# Editing a nanobody against a streptococcal DUF1934 protein

The target is a DUF1934 domain-containing protein from Streptococcus sp. DD12, possibly just one domain of it. The site is formed mostly by strands, with adjoining loops, and mixes hydrophobic and charged side chains.

Target sequence: MNTEIDVIEEVYQGEVVEKGATLYLRYRNQENEQVVLKGSDQEWVMSRFSRPKSIMRFSVEGLTQSFFVTHQGQLPIYIQTQSLVYEKNRSQVSMSYSLYLDAEGQEELAHYDLLVSWGNF

Starting nanobody: QVQLVESGGGLVQAGGSLRLACIASGRGFEFYDFAWFRQAPGKEREFVAAIGGFDGSTYYGESVKGRFTISRDNAKNTVYLQMNRLKPEDTAVYFCAAQNVLRPGIRDERRYDFWGQGTQVTVSS

Backbone model:
């Protein structure tokens, strides 16, 4: 049985700034929303300046929580990071994570593997 | 996770109207963006319309703007596409698709994880 895995690759023009152990990446996505990624060995935060703004925190310590404002009130989403590998020498960070509707992990919304690389390509 | 079933397709004369429905099963309907895509024979799949899970924002492909209206009913777990002033070039299989609200690219078919089987719309001249 042959299983195909969908891979989405996107390339953007952006800025890279390093302050101490923290790296900052800034770019605009195809919806022209600003995206800021910042992180280090232990934690990465992706902020997407959409309406409403979304903030995803990926931590080696695991589960984090975000709230999104809707017409009906705030909706929590939980992010469980299974792996987070920051390879500064290779100018890349990779993470495996799942999105849940509940803190107990019973209502999985999605699972993703994400690789972010930067530099001149 | 979410399963999508489309209905409401059929044969209609040019200038007529149809209303498509996409019934979503599973939990978390409000955490999904929904979109309609269409594919005519021999052509690439085309973005038609989308509606956001956060604030209900709507997005339309240029060829349908002003004629089609997307809406959602969270109580019924259903997304609708009202298609007015139909033209022969609207003939296609229409697909409902869903993605969680944290995934950007609401117009990009590659970002949608869940798809219905499609419903045929045929517009005669």
């Amino acid at each position: 049985m042959n299983t195909e895995i969908d891979v989405i690759e996107e390339v953007y023009q952006g800025e890279v700034v390093e302050k101490g152990a923290t790296l900052y990446l800034r770019y605009r996505n195809q919806e022209n929303e600003q995206v800021v990624l910042k992180g280090s060995d232990q934690e990465w935060v992706m902020s997407r300046f959409s309406r409403p703004k979304s903030i995803m925190r990926f931590s080696v310590e695991g589960l984090t929580q975000s709230f999104f404002v809707t017409h009906q009130g705030q909706l929590p989403i939980y992010i469980q990071t299974q792996s987070l590998v920051y390879e500064k020498n290779r100018s890349q960070v990779s993470m495996s994570y799942s999105l849940y509707l509940d803190a107990e992990g019973q209502e999985e919304l999605a699972h993703y593997d994400l690789l972010v690389s930067w530099g001149n390509f | 996770q979410v399963q999508l079933v489309e209905s409401g397709g059929g044969l209609v004369q040019a200038g007529g109207s149809l209303r498509l429905a996409c019934i979503a099963s599973g939990r978390g309907f409000e955490f999904y963006d929904f979109a309609w895509f269409r594919q005519a024979p021999g052509k690439e799949r085309e973005f038609v319309a989308a509606i956001g899970g956060f604030d209900g924002s709507t997005y339309y492909g240029e060829s349908v703007k002003g004629r089609f209206t997307i809406s959602r009913d969270n109580a019924k777990n259903t997304v609708y596409l009202q298609m007015n002033r139909l033209k022969p070039e609207d003939t296609a299989v229409y697909f409902c698709a869903a993605q969680n609200v944290l995934r950007p690219g609401i117009r990009d078919e590659r970002r949608y994880d869940f798809w219905g089987q499609g419903t045929q719309v045929t517009v005669s001249s």

Numbering is sequential along each chain, and all edits are to the binder. Structures and binding changes alike are computed, not measured, and come from modelling each variant's interface.

## Trial 1: R110V

R110, in CDR3, rests against target I8. Applied to this binder, R110V is predicted to be detrimental to binding. The variant has no reliable pose. Valine may lack the reach or charge to suit this acidic part of the target. The starting design remains the current lead.

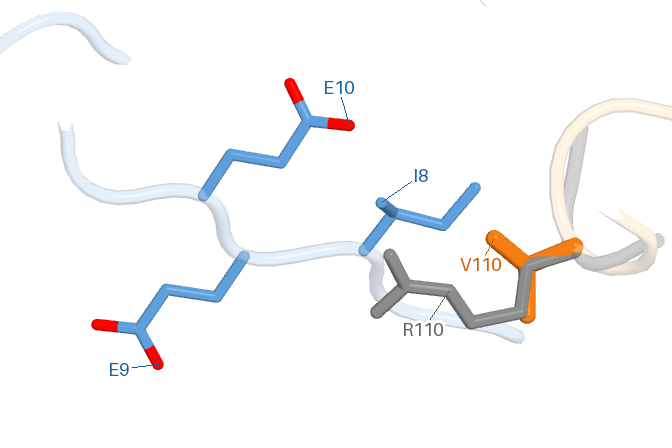
R110V laid onto the earlier pose near target I8, E9 and E10, with the old side chain gray, the new one orange and target residues blue. Each close-up shows one of several predicted models, with close polar atoms joined by dashes; the text counts only contacts that most of the models share.

## Trial 2: F31P and R110G

F31, in CDR1, lies against target L75, I77 and L101, while R110 touches target I8. With both edits, binding is expected to decrease relative to the current lead, and neither is kept. No dependable pose emerges. Lost packing or altered backbone flexibility at either position could be responsible.

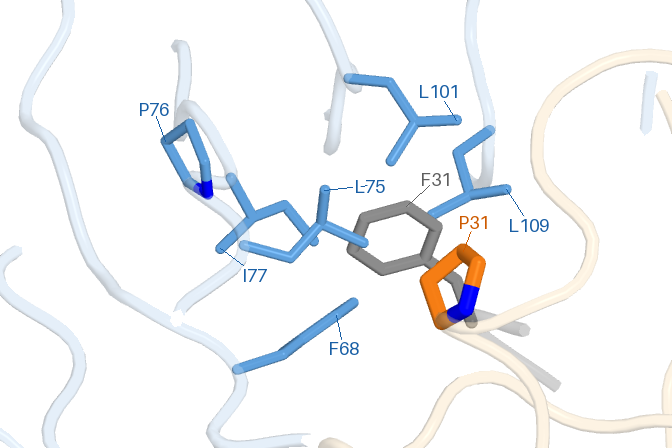
F31P near target L75, I77 and L101.

## Trial 3: G56N

G56, in CDR2, has no consistent target contact. With G56N, predicted binding stays about level, and the edit is set aside. Asparagine finds no lasting partner either, which may explain the indifference. Elsewhere, binder I106 loses its backbone hydrogen bond to target E31.

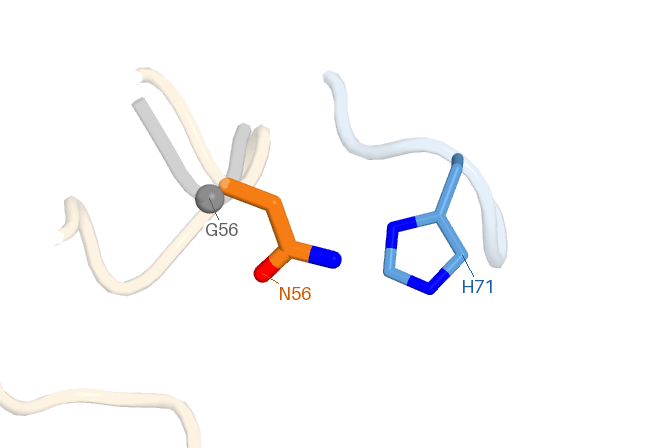
G56N near target H71.

## Trial 4: R111Y

R111, in CDR3, forms a salt bridge with target E10. R111Y is predicted to be strongly beneficial for binding and gives a new current lead.

Tyrosine packs against target I8 and E10 and hydrogen-bonds to E10, so it likely suits adjacent hydrophobic and acidic residues better than arginine does. The loop also adjusts: backbone bonding to target R48 shifts from binder V101 to L102 and R103. Binder N100 leaves target L109, and binder I106 loses its bond to target E31.

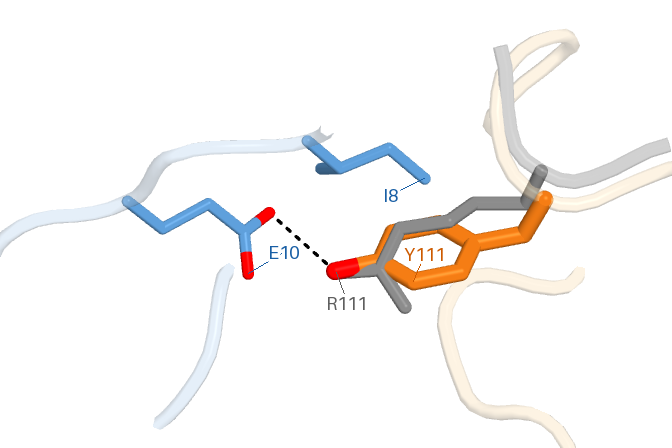
R111Y with target I8 and E10.

## Trial 5: F54Y and P104T

F54, in CDR2, contacts target P52, F68, T70 and L75, and P104, in CDR3, leans on target R48. Once both edits are made, binding is expected to stay roughly level with the current lead, which stands. Y54 loses only L75, while T104 keeps R48 and adds hydrogen bonds to target N29 and E33. The changes may offset each other, or may each matter little.

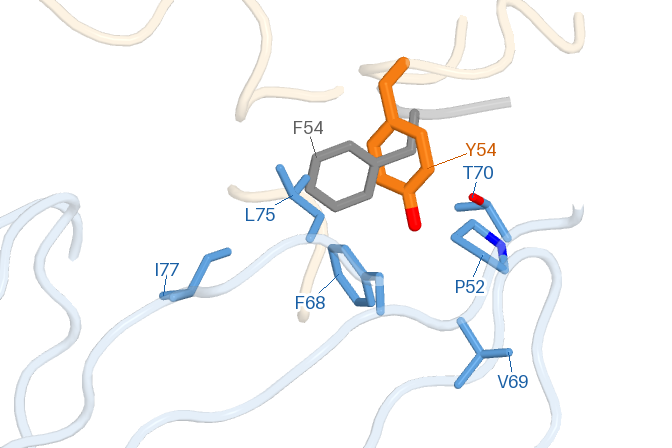
F54Y near target P52, F68, T70 and L75.

## Trial 6: R110N

In the current lead, R110 both touches target I8 and forms a salt bridge with target E10. With R110N, predicted binding drops sharply, so arginine stays. Asparagine still meets I8 but cannot form the salt bridge, suggesting that a long, positive side chain matters here.

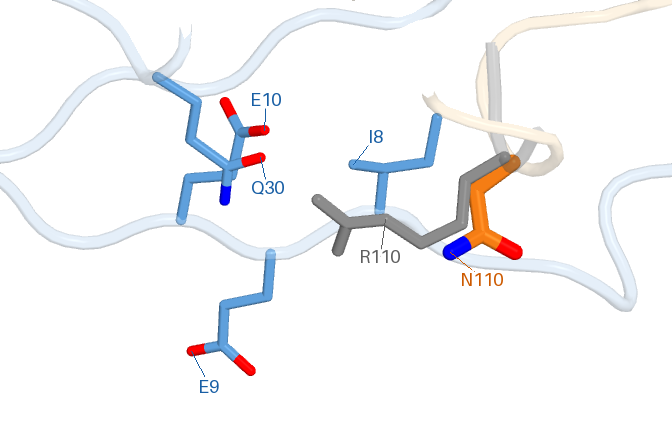
R110N near target I8 and E10.

## Trial 7: L102P

L102, in CDR3, sits among target M56, F68, I77 and L99, and its backbone hydrogen-bonds to target R48. L102P is predicted to be highly detrimental to binding and is dropped. The variant cannot be placed with confidence. Proline restricts the backbone and lacks an amide hydrogen, which could distort the loop where it meets R48.

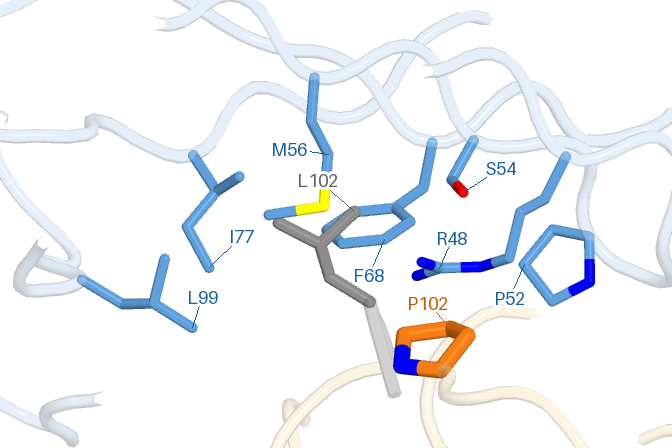
L102P near target R48, M56, F68, I77 and L99.

## Trial 8: R103I and R107G

In CDR3, R103 packs against and hydrogen-bonds to target Y112, and its backbone bonds to target R48. R107 engages target E31 through packing, a salt bridge and a backbone hydrogen bond. With both edits, binding is expected to fall far below the current lead, and neither is kept. The pose becomes uncertain. Removing these arginines' polar contacts is a plausible cause, but their shares cannot be separated.

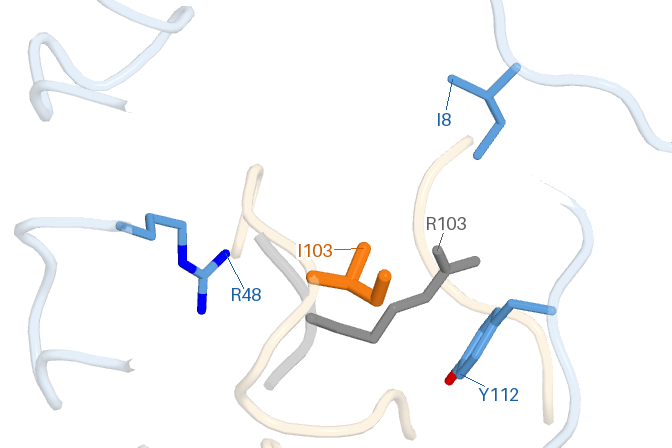
R103I near target I8, R48 and Y112.

## Trial 9: G105E

G105, in CDR3, only grazes target E31. With G105E, predicted binding goes down steeply, so glycine stays. No reliable pose is found, and the faint original contact explains little. Glutamate might be repelled by E31, or the loop might need glycine's flexibility.

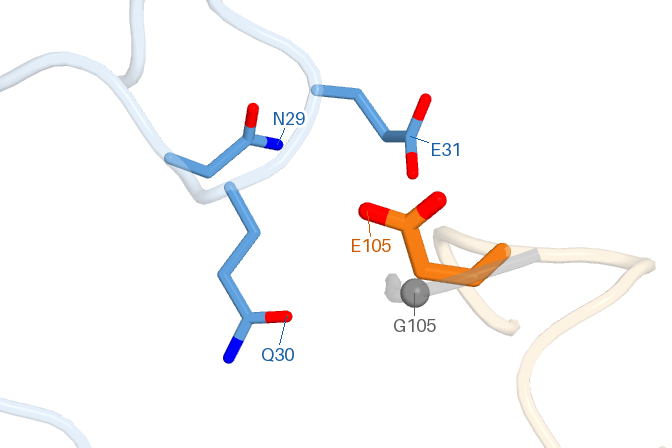
G105E near target N29, Q30 and E31.

## Trial 10: R27Y, F31Y, F54L and L102T

In CDR1, R27 packs and forms a salt bridge with target E107, while F31 covers target L75, I77, L101 and L109. F54 contacts target P52, F68, T70 and L75. L102 meets target M56, F68, I77 and L99, with a backbone bond to target R48.

Together, these edits are predicted to be beneficial for binding, and all enter the current lead.

Y27 trades the salt bridge for packing that spans target L101 and E107. Y31 keeps its hydrophobic partners and adds a hydrogen bond to the backbone of target P76. The smaller L54 and T102 give up L75 and I77 respectively but keep their other contacts, and binder N100 regains target L109. A better CDR1 fit may outweigh the lost packing, though no edit can be credited alone.

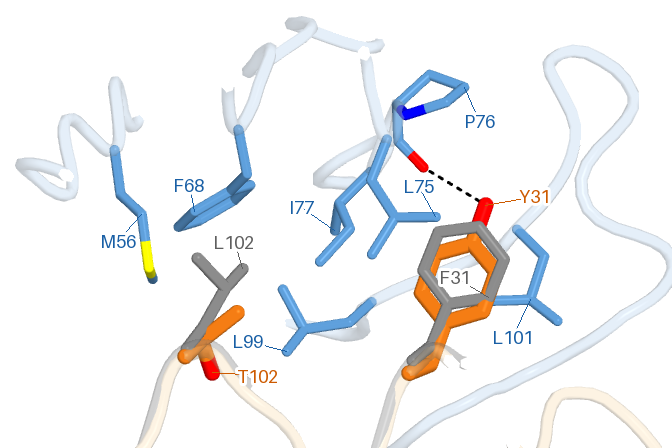
L102T and F31Y near target M56, F68, L75, P76, I77, L99 and L101.

## Trial 11: Y27G and R110G

Y27 lies against target L101 and E107, and R110 engages target I8 and E10. With both replaced by glycine, binding is expected to decrease greatly, and the current lead stands. There is no trustworthy pose. Stripping side chains from separate parts of the interface probably leaves too little support, though either edit might suffice.

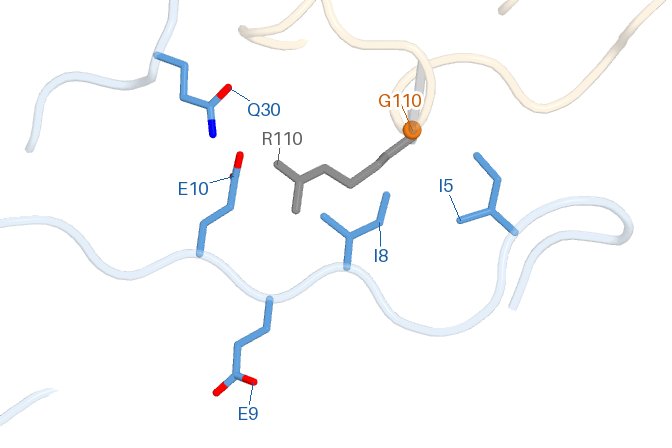
R110G laid onto the earlier pose near target I8, E9 and E10.

## Trial 12: Y31F and D113S

Y31 covers target L75, I77, L101 and L109 and bonds to the backbone of target P76. D113, in CDR3, hydrogen-bonds to target Y112. With this pair, predicted binding falls markedly, and both edits are discarded.

F31 retains only L101, and S113 has no stable partner. Binder L54 also loses target T70, and binder R103 its hydrogen bond to Y112. Phenylalanine packed well at 31 in earlier designs, so the missing hydroxyl may be only part of a wider loosening.

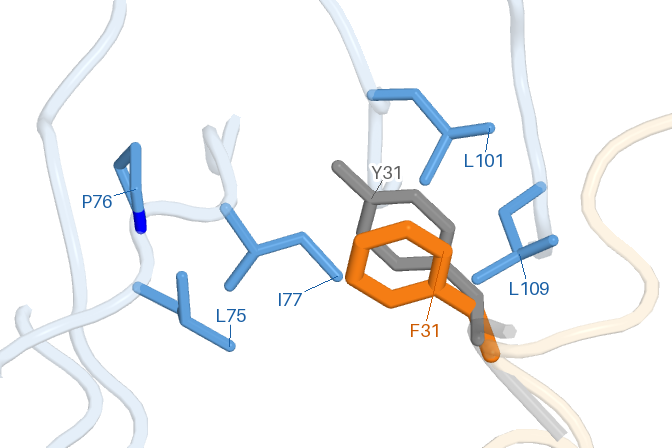
Y31F near target L75, P76, I77, L101 and L109.

## Trial 13: R110A

R110 still touches target I8 and pairs with target E10. R110A is predicted to be strongly detrimental to binding and is not kept. Alanine maintains contact with I8, but the salt bridge goes, as does binder N100's contact with target L109. As with asparagine, touching I8 appears insufficient without arginine's reach and charge.

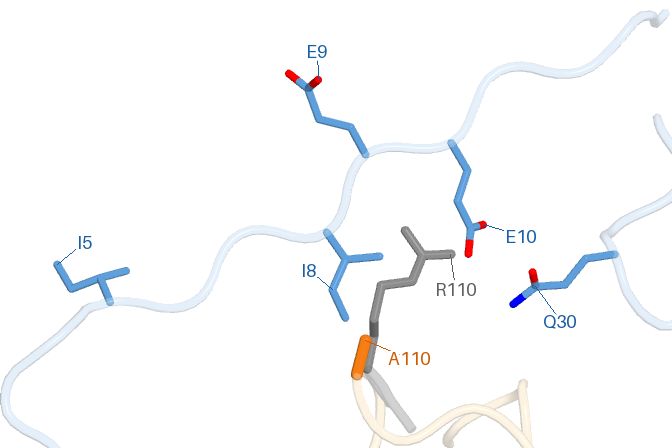
R110A near target I8 and E10.

## Trial 14: L54K and Y111F

L54 rests on target P52, F68 and T70. Y111 packs against target I8 and E10 and hydrogen-bonds to E10. With both edits, binding is expected to sink well below the current lead, which is retained. The pose is unresolved. Lysine brings charge to a largely hydrophobic patch and phenylalanine lacks the hydroxyl for E10, so either could be costly.

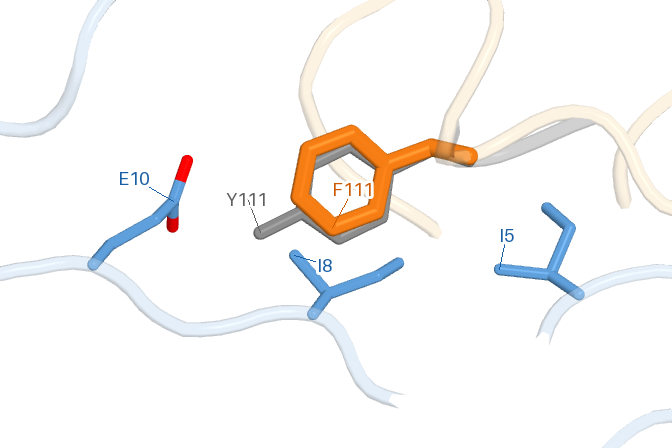
Y111F laid onto the earlier pose near target I5, I8 and E10.

## Trial 15: Q99R and N100V

In CDR3, Q99 has no consistent target contact, while N100 touches target L109 and hydrogen-bonds to target Y112. With both edits, predicted binding goes up, and the variant becomes the current lead.

R99 has no steady partner either, while V100 trades the hydrogen bond for packing against target L99 as well as L109. Binder Q1 now touches L109 and bonds backbone to backbone with target E108, and binder Y32 bonds to the L109 backbone. Binder R103 loses its hydrogen bond to Y112, and binder R107 its packing and salt bridge with target E31. Valine plausibly suits the leucines better, but an indirect contribution from R99 cannot be excluded.

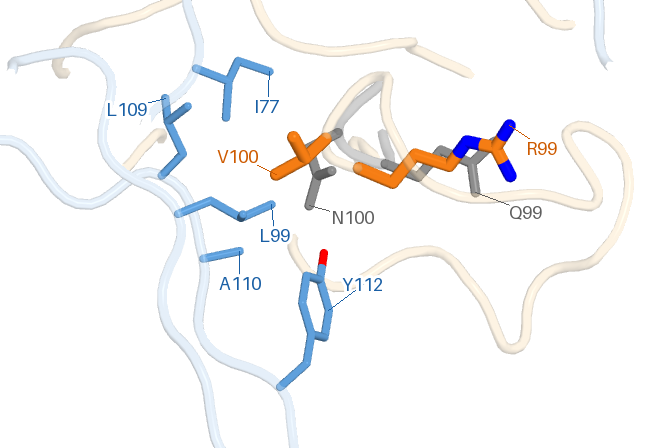
N100V and Q99R near target L99, L109 and Y112.

## The resulting design

The best design overall carries R27Y, F31Y, F54L, Q99R, N100V, L102T and R111Y. Its interface is confidently modelled, and it is predicted to bind far better than the start.

Final sequence: QVQLVESGGGLVQAGGSLRLACIASGYGFEYYDFAWFRQAPGKEREFVAAIGGLDGSTYYGESVKGRFTISRDNAKNTVYLQMNRLKPEDTAVYFCAARVVTRPGIRDERYYDFWGQGTQVTVSS

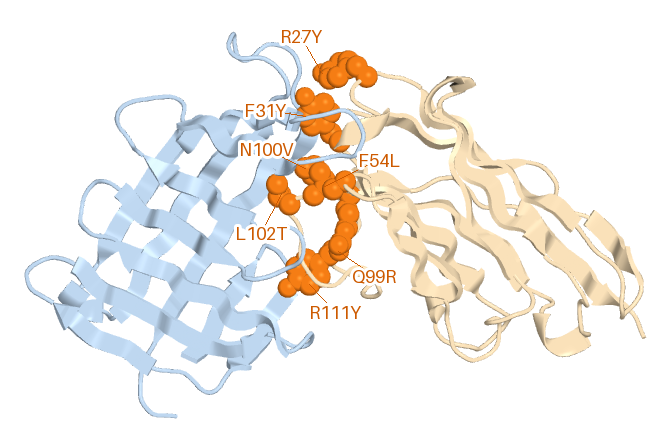
The final complex, with the target pale blue, the binder pale orange and side chains that differ from the start as orange spheres.

## What this target wants

At target I8 and E10, the predictions favor arginine at binder 110 and tyrosine at 111, combining packing with a salt bridge and a hydrogen bond. These positions have the clearest support from single edits.

Across the hydrophobic surface of target F68, L75, I77, L99, L101 and L109, they favor tyrosines at binder 27 and 31, valine at 100 and uncharged residues at 54 and 102, though these choices arrived in groups. The favored design also keeps backbone bonds from binder 102 and 103 to target R48, with binder R103 and D113 against target Y112.

The predictions argue against shortening or neutralizing binder R110, placing proline at 102, or replacing G105 with glutamate. Paired edits also suggest caution about putting lysine at 54 or removing the hydroxyls at 31 and 111.